A glutamate on a target loop lies within reach of an arginine and a lysine of the starting nanobody, with hydrophobic side chains close by. The target is a Phage-Barnase-EndoU-ColicinE5/D-RelE like nuclease 3 domain-containing protein from Eubacteriales. All structures and binding changes described here are computed predictions, not laboratory observations.

Target sequence: MIDKYKAYKKVGVINAEAATKLGFEFYGDVYASPGVLRHIIRRHGKQLTRNIKDNLTIIIERIICSPDYIGMNRRKTEIGAIELVKKIDSYIMLVLEFDTQNRYLYVASMYPVTKSKMKNKLYSGSIKEAV

Starting nanobody: QGQLVESGGGLVQPGGSLRLSCADAGDISSYLGLAWYRQAPGKERELVARIPINGYTNYADFVKGRFTISRDNAKSTLYLQMNSLKPEDTAMYYCARKRGIFISDPFKYWGQGTRVTVSA

Predicted structure:
């Protein structure tokens, strides 16, 4: 079923109840590839604390399990991307995308968000409290 | 971008049943939501039932257990079983689909409709 994703690691699950509360059409397992983990470090490492960089997979699992905020991003695709935010050392944005062909969620990106940007996102309504 | 084709409409007496079908030349499993809508003469188009790729089906309040939405992915077909039909169910019935992952995303892809007439 998932041989072409042999290196992918399951990093969480969005169950049916959570999906309904968050307003998503899909629920299921969330995966992360080694490539995306390297990309996060390469692209955003200067803006991430050592704690986050050294514990990247654990941080991703925590965000999926108990996000503080959620958002909907329709700018890139008609399908849209799920945005989960959790305050750890800083506000960390985790972006999930859906693979319609293989029917799973995957980590697309992770990066810090400034307090100022969080305030603007809450004011505009692009994100909201998760609970 | 397949073409949606509804069928199964017709003239039926009150209390009767009809089964609507919506065939998709494409692959309905690639869409995150499927739905039936209806439009009566002089009224706005309204949701009848929706079924996501997975998750909970939803029915409009007026359905009151009389209709059942279902899908057959192998046949690329969406169904609406309509029982205990009433004259107020008279309308054009449309199938619709969407790609968006959010429940709030609109249905953008529509069929041409099939007519249902319920009269004594």
């Amino acid at each position: 079923m998932i041989d072409k994703y042999k290196a992918y690691k399951k990093v969480g699950v969005i169950n049916a109840e959570a999906a309904t509360k968050l307003g998503f059409e899909f629920y299921g397992d969330v995966y992360a590839s080694p490539g995306v983990l390297r990309h996060i470090i390469r692209r955003h490492g200067k803006q991430l604390t050592r704690n986050i960089k050294d514990n990247l997979t654990i941080i991703i699992e925590r965000i999926i399990c108990s996000p503080d905020y959620i958002g909907m991003n329709r700018r890139k695709t008609e399908i849209g991307a799920i945005e989960l935010v959790k305050k750890i050392d800083s506000y960390i944005m985790l972006v999930l995308e859906f693979d319609t062909q293989n029917r799973y969620l995957y980590v697309a990106s992770m990066y810090p968000v400034t307090k100022s940007k969080m305030k603007n996102k809450l004011y505009s309504g692009s994100i909201k409290e998760a609970v | 971008q397949g073409q949606l084709v509804e069928s199964g409409g017709g003239l039926v007496q009150p209390g009767g049943s009809l089964r609507l079908s919506c065939a998709d030349a494409g692959d309905i499993s690639s869409y995150l939501g499927l739905a039936w809508y209806r439009q009566a003469p002089g009224k706005e188009r309204e949701l009848v039932a929706r079924i996501p790729i997975n998750g909970y089906t939803n029915y409009a309040d007026f359905v009151k257990g009389r209709f059942t939405i279902s899908r057959d992915n192998a046949k690329s077909t969406l169904y609406l079983q309509m029982n205990s039909l009433k004259p107020e169910d008279t309308a054009m019935y449309y199938c619709a689909r969407k790609r968006g992952i959010f429940i709030s995303d609109p249905f953008k892809y529509w069929g041409q409709g099939t007519r249902v007439t319920v009269s004594a």

Numbering is sequential along each chain, not by an antibody scheme. Each round makes one substitution in the parent, the best nanobody so far, whose binding loops are CDR1, CDR2 and CDR3.

## Round 1: Position 102

Changing phenylalanine 102 to tryptophan in CDR3 is predicted to reduce affinity. The phenyl ring nestles among the target's Phe24, Met72, Arg74, Gly80, Ala81 and Ile82. The larger indole may not fit, but the variant cannot be placed reliably enough to tell.

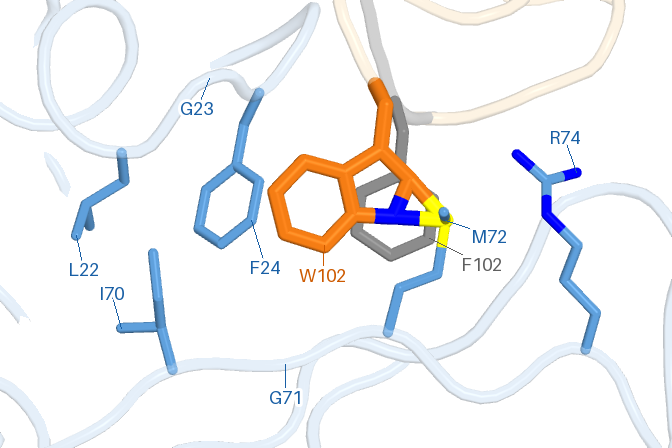
Phenylalanine 102 (gray) to tryptophan (orange), with target residues including Phe24, Met72 and Arg74 in blue. Dashes in these pictures mark polar contacts in a single prediction; only those that persist from model to model count as bonds in the text.

## Round 2: Position 54

With asparagine 54 changed to glycine in CDR2, predicted binding is about as strong as the parent's. Asparagine rests against target Phe26 and Tyr27 and hydrogen-bonds to the Tyr27 backbone, whereas glycine only grazes this loop. Those contacts appear dispensable, but the parent stays.

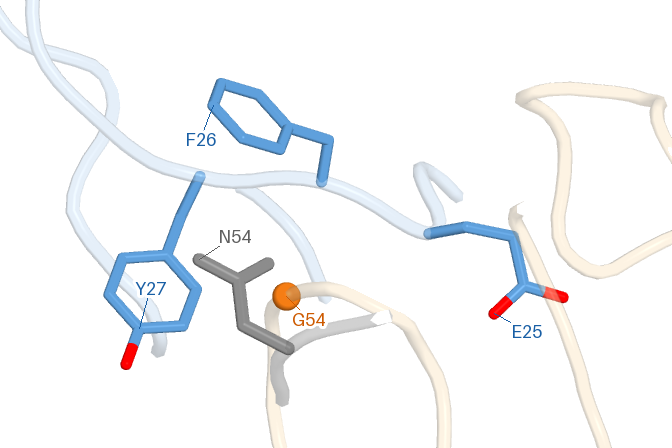
Asparagine 54 to glycine, beside target Glu25, Phe26 and Tyr27.

## Round 3: Position 52

Proline 52 to serine in CDR2 is computed to be favorable for binding and is carried forward. Either residue merely brushes target Glu25. Elsewhere, binder Leu32 now packs against Glu25, while binder Ile53 gains contact with target Phe98 and a backbone hydrogen bond to target Arg103. Removing proline's constraint may let the loops settle more closely.

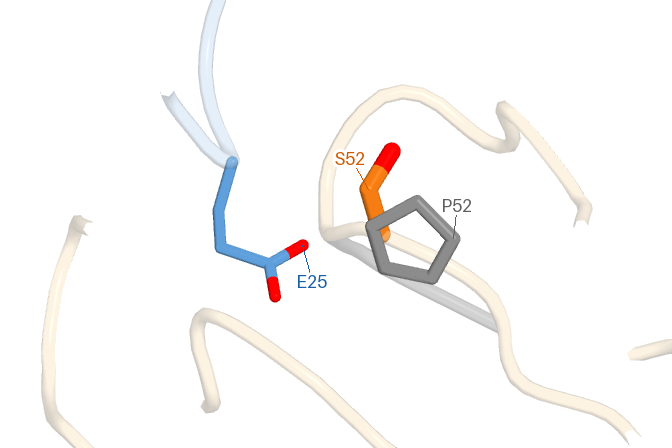
Proline 52 to serine, near target Glu25.

## Round 4: Position 105

Aspartate 105 to arginine in CDR3 is expected to leave the nanobody binding far less tightly. Aspartate forms a salt bridge with target Arg74. The new arginine lies against Arg74 and hydrogen-bonds to the backbone of target Glu78, apparently poor compensation for turning charge attraction into repulsion.

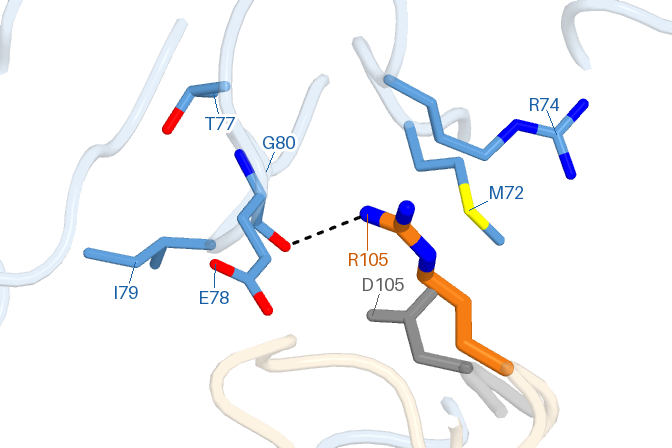
Aspartate 105 to arginine, with target Arg74 and Glu78.

## Round 5: Position 50

The predicted effect of arginine 50 to histidine in CDR2 is roughly neutral, and arginine stays. A salt bridge to target Glu25 becomes a hydrogen bond, suggesting that a polar partner for this carboxylate can suffice.

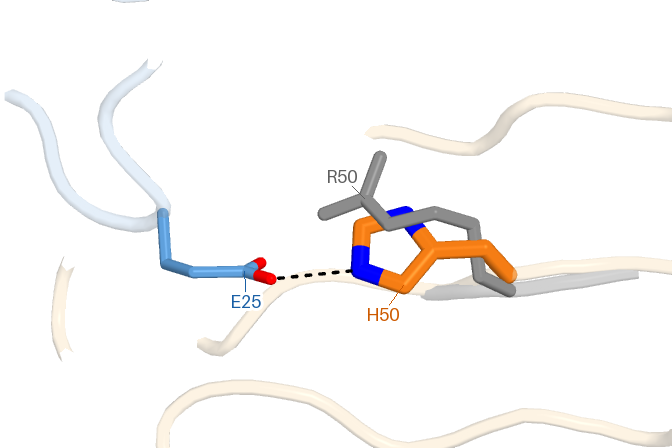
Arginine 50 to histidine, beside target Glu25.

## Round 6: Position 101

The isoleucine 101 to leucine variant is expected to bind about as well as the parent, which is retained. Both isomers pair the CDR3 backbone with that of target Glu25 and Ile79 through hydrogen bonds, and both pack against Ile79, Ile82 and Phe98. Binder Ile53 loses its hydrogen bond to target Arg103 without evident cost.

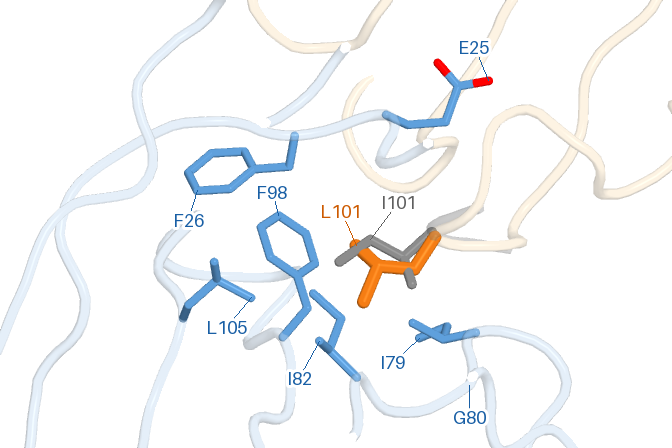
Isoleucine 101 to leucine, among target Ile79, Ile82 and Phe98.

## Round 7: Position 54

Asparagine 54 to tyrosine is predicted to reduce affinity sharply. The parent's asparagine sits against target Phe26 and Tyr27, but the variant has no dependable modelled arrangement. Since glycine is tolerated, trouble accommodating the ring seems a likelier cause than losing asparagine's hydrogen bond.

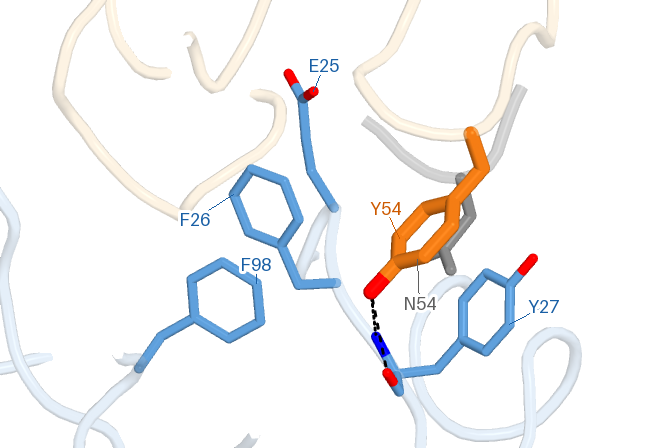
Asparagine 54 to tyrosine, near target Phe26, Tyr27 and Phe98.

## Round 8: Position 33

With glycine 33 changed to alanine in CDR1, predicted binding is stronger, and this variant becomes the parent. Glycine scarcely reaches target Glu25, whereas alanine packs against it, and binder Ile101 gains contact with target Phe26. The added methyl group plausibly fills a small gap.

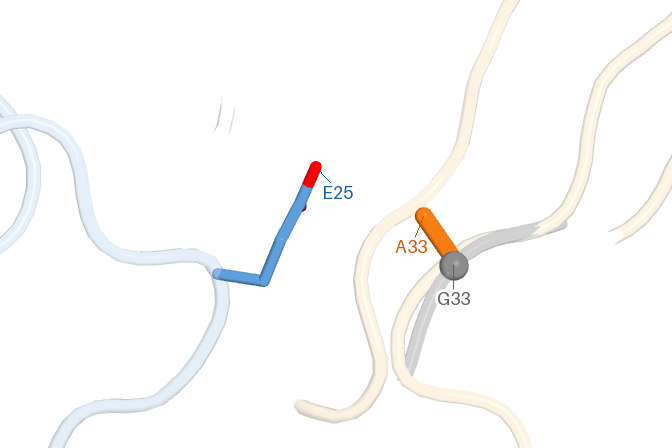
Glycine 33 to alanine, beside target Glu25.

## Round 9: Position 101

In the new parent, isoleucine 101 to leucine is computed to be about neutral for binding and is not adopted. Leucine keeps the backbone hydrogen bonds and most of the packing but misses target Phe26, and binder Phe102 loses contact with target Gly80. This hydrophobic patch seems to accept either branching pattern.

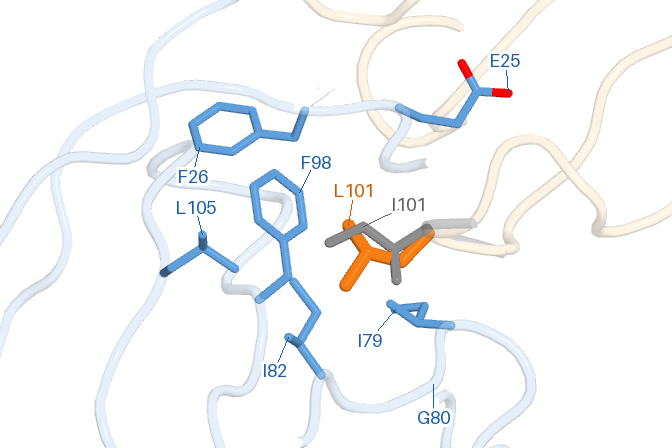
Isoleucine 101 to leucine, with target Phe26, Ile79, Ile82 and Phe98.

## Round 10: Position 102

Phenylalanine 102 to valine is expected to loosen binding greatly. Valine still meets target Phe24 and Met72 but no longer reaches Gly80, Ala81 or Ile82, probably leaving the pocket underfilled. Binder Ile101 also loses target Phe26, and binder Arg71 comes near the like charge of target Arg103.

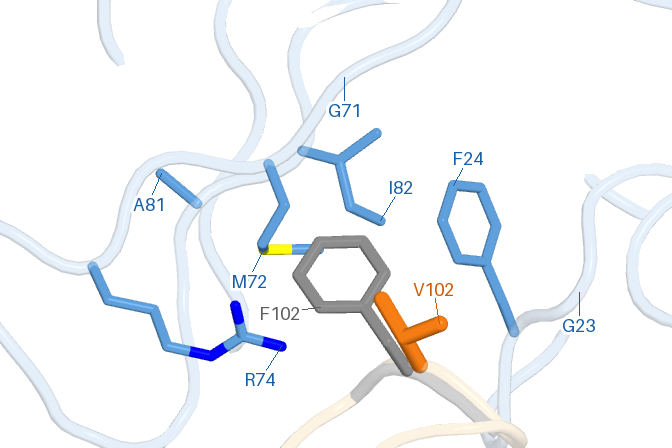
Phenylalanine 102 to valine, among target Phe24, Met72, Ala81 and Ile82.

## Round 11: Position 54

The modelled effect of asparagine 54 to isoleucine on binding is strongly negative. Isoleucine still contacts target Phe26 and Tyr27 but lacks the hydrogen bond, and binder Ile53 loses Phe26. New hydrogen bonds from binder Ser52 to the target's Glu25 backbone and from binder Tyr56 to target Thr20 do not compensate. Asparagine and glycine readily adopt turn conformations that isoleucine and tyrosine disfavor, which could explain all the results at this position.

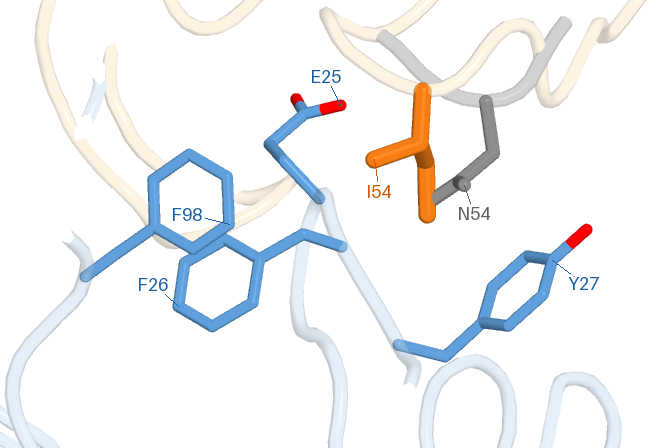
Asparagine 54 to isoleucine, beside target Phe26 and Tyr27.

## Round 12: Position 109

The tyrosine 109 to leucine variant, altered in CDR3, is predicted to bind about as avidly as the parent, so tyrosine remains. Tyrosine packs against and hydrogen-bonds to target Glu78, while leucine makes no lasting contact. A new salt bridge from binder Arg99 to Glu78 may offset the loss, although binder Arg71 again approaches target Arg103.

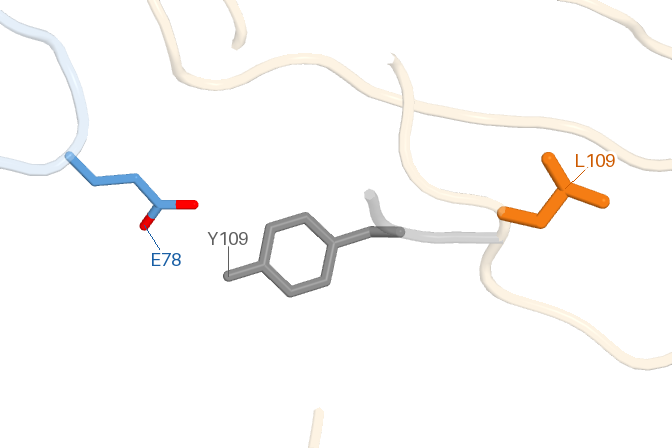
Tyrosine 109 to leucine, near target Glu78.

## Round 13: Position 56

Tyrosine 56 to valine in CDR2 is predicted to enhance affinity and is carried forward. At this edge of the interface, tyrosine only skims target Thr20, and valine only skims target Tyr27. These contacts do not explain the gain.

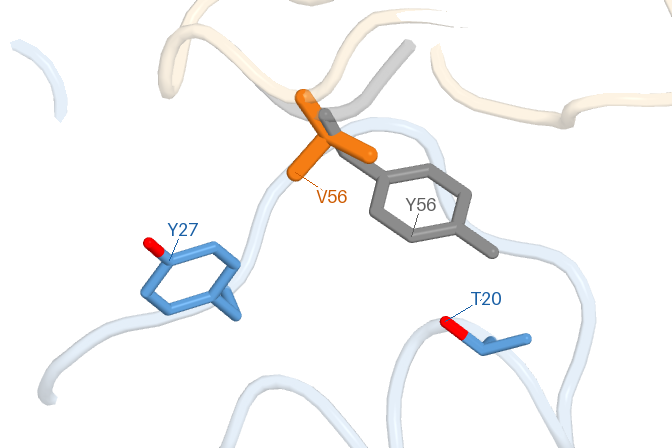
Tyrosine 56 to valine, with target Thr20 and Tyr27.

## Round 14: Position 50

With arginine 50 changed to isoleucine, computed binding is far weaker than the parent's. The salt bridge to target Glu25 disappears, and isoleucine finds no stable contact in its place. Given that histidine is tolerated, the likely requirement is a side chain able to hydrogen-bond to the carboxylate.

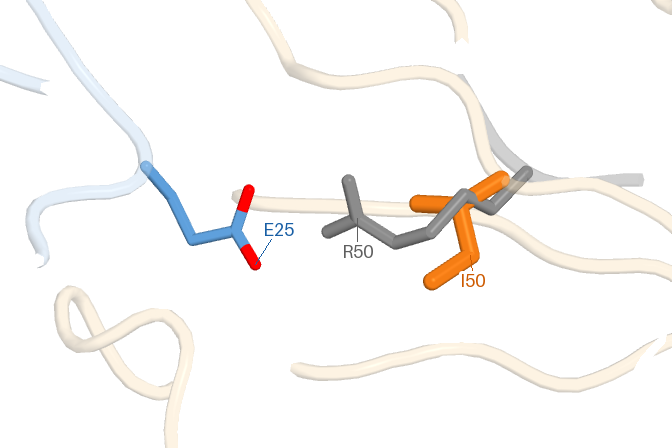
Arginine 50 to isoleucine, near target Glu25.

## Round 15: Position 102

Phenylalanine 102 to valine, now in the parent carrying Val56, is predicted to be unfavorable for binding. Contacts with target Phe24 and Met72 persist, while those with Gly80 and Ile82 vanish. Binder Ile101 exchanges target Phe26 for Met72, and binder Ser104 loses a hydrogen bond to target Arg74. Valine again appears too small.

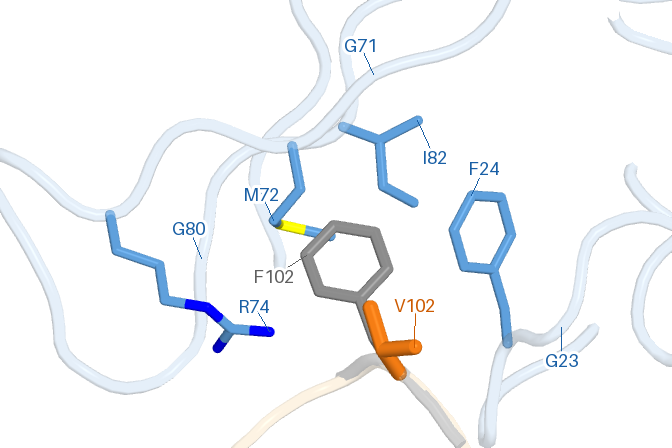
Phenylalanine 102 to valine, among target Phe24, Met72, Gly80 and Ile82.

## Round 16: Position 100

Glycine 100 to leucine in CDR3 is expected to leave the nanobody binding less tightly. Glycine lightly touches target Glu25, Glu78 and Ile79. Leucine packs against Ile79, but binder Ile101 loses that same contact, and hydrogen bonds from binder Ser104 to target Arg74 and binder Tyr109 to target Glu78 disappear. The added bulk probably displaces the loop.

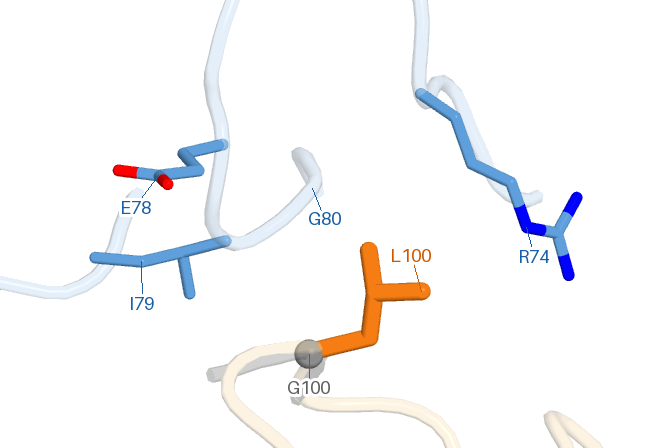
Glycine 100 to leucine, near target Arg74, Glu78 and Ile79.

## The resulting design

The best design combines proline 52 to serine, glycine 33 to alanine and tyrosine 56 to valine. It is predicted to bind far better than the start, and its interface is modelled with confidence.

Final nanobody: QGQLVESGGGLVQPGGSLRLSCADAGDISSYLALAWYRQAPGKERELVARISINGVTNYADFVKGRFTISRDNAKSTLYLQMNSLKPEDTAMYYCARKRGIFISDPFKYWGQGTRVTVSA

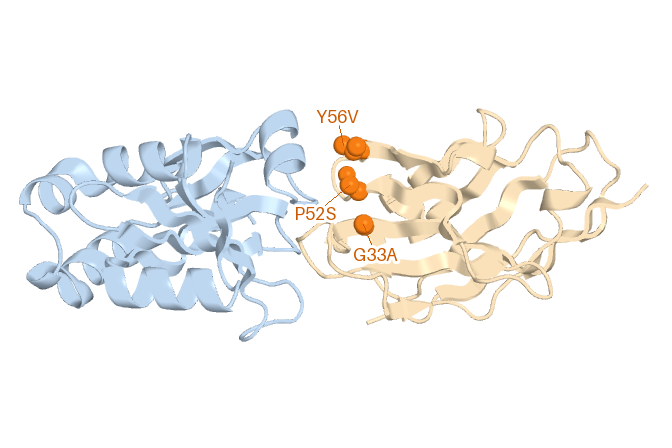
The final complex, with the target pale blue, the binder pale orange and the substituted Ala33, Ser52 and Val56 side chains as orange spheres.

The predictions favor a CDR3 whose backbone hydrogen-bonds to the target's, through binder Ile101 to Glu25 and Ile79 and through binder Ile103 to Gly23. Position 101 accepts isoleucine or leucine, whereas position 102 prefers phenylalanine to both valine and tryptophan.

Around this hydrophobic center, they favor complementary partners for the target's charges. Target Glu25 pairs with binder Lys98, which is not varied, and with arginine or histidine at position 50, while target Arg74 pairs with aspartate at 105. Modest side chains suit binder positions 33 (alanine), 52 (serine) and 56 (valine). Position 54 takes asparagine or glycine, and 109 tolerates leucine in place of tyrosine. The choices to avoid are an aliphatic residue at 50, a bulky one at 54 or 100, and a positive charge at 105.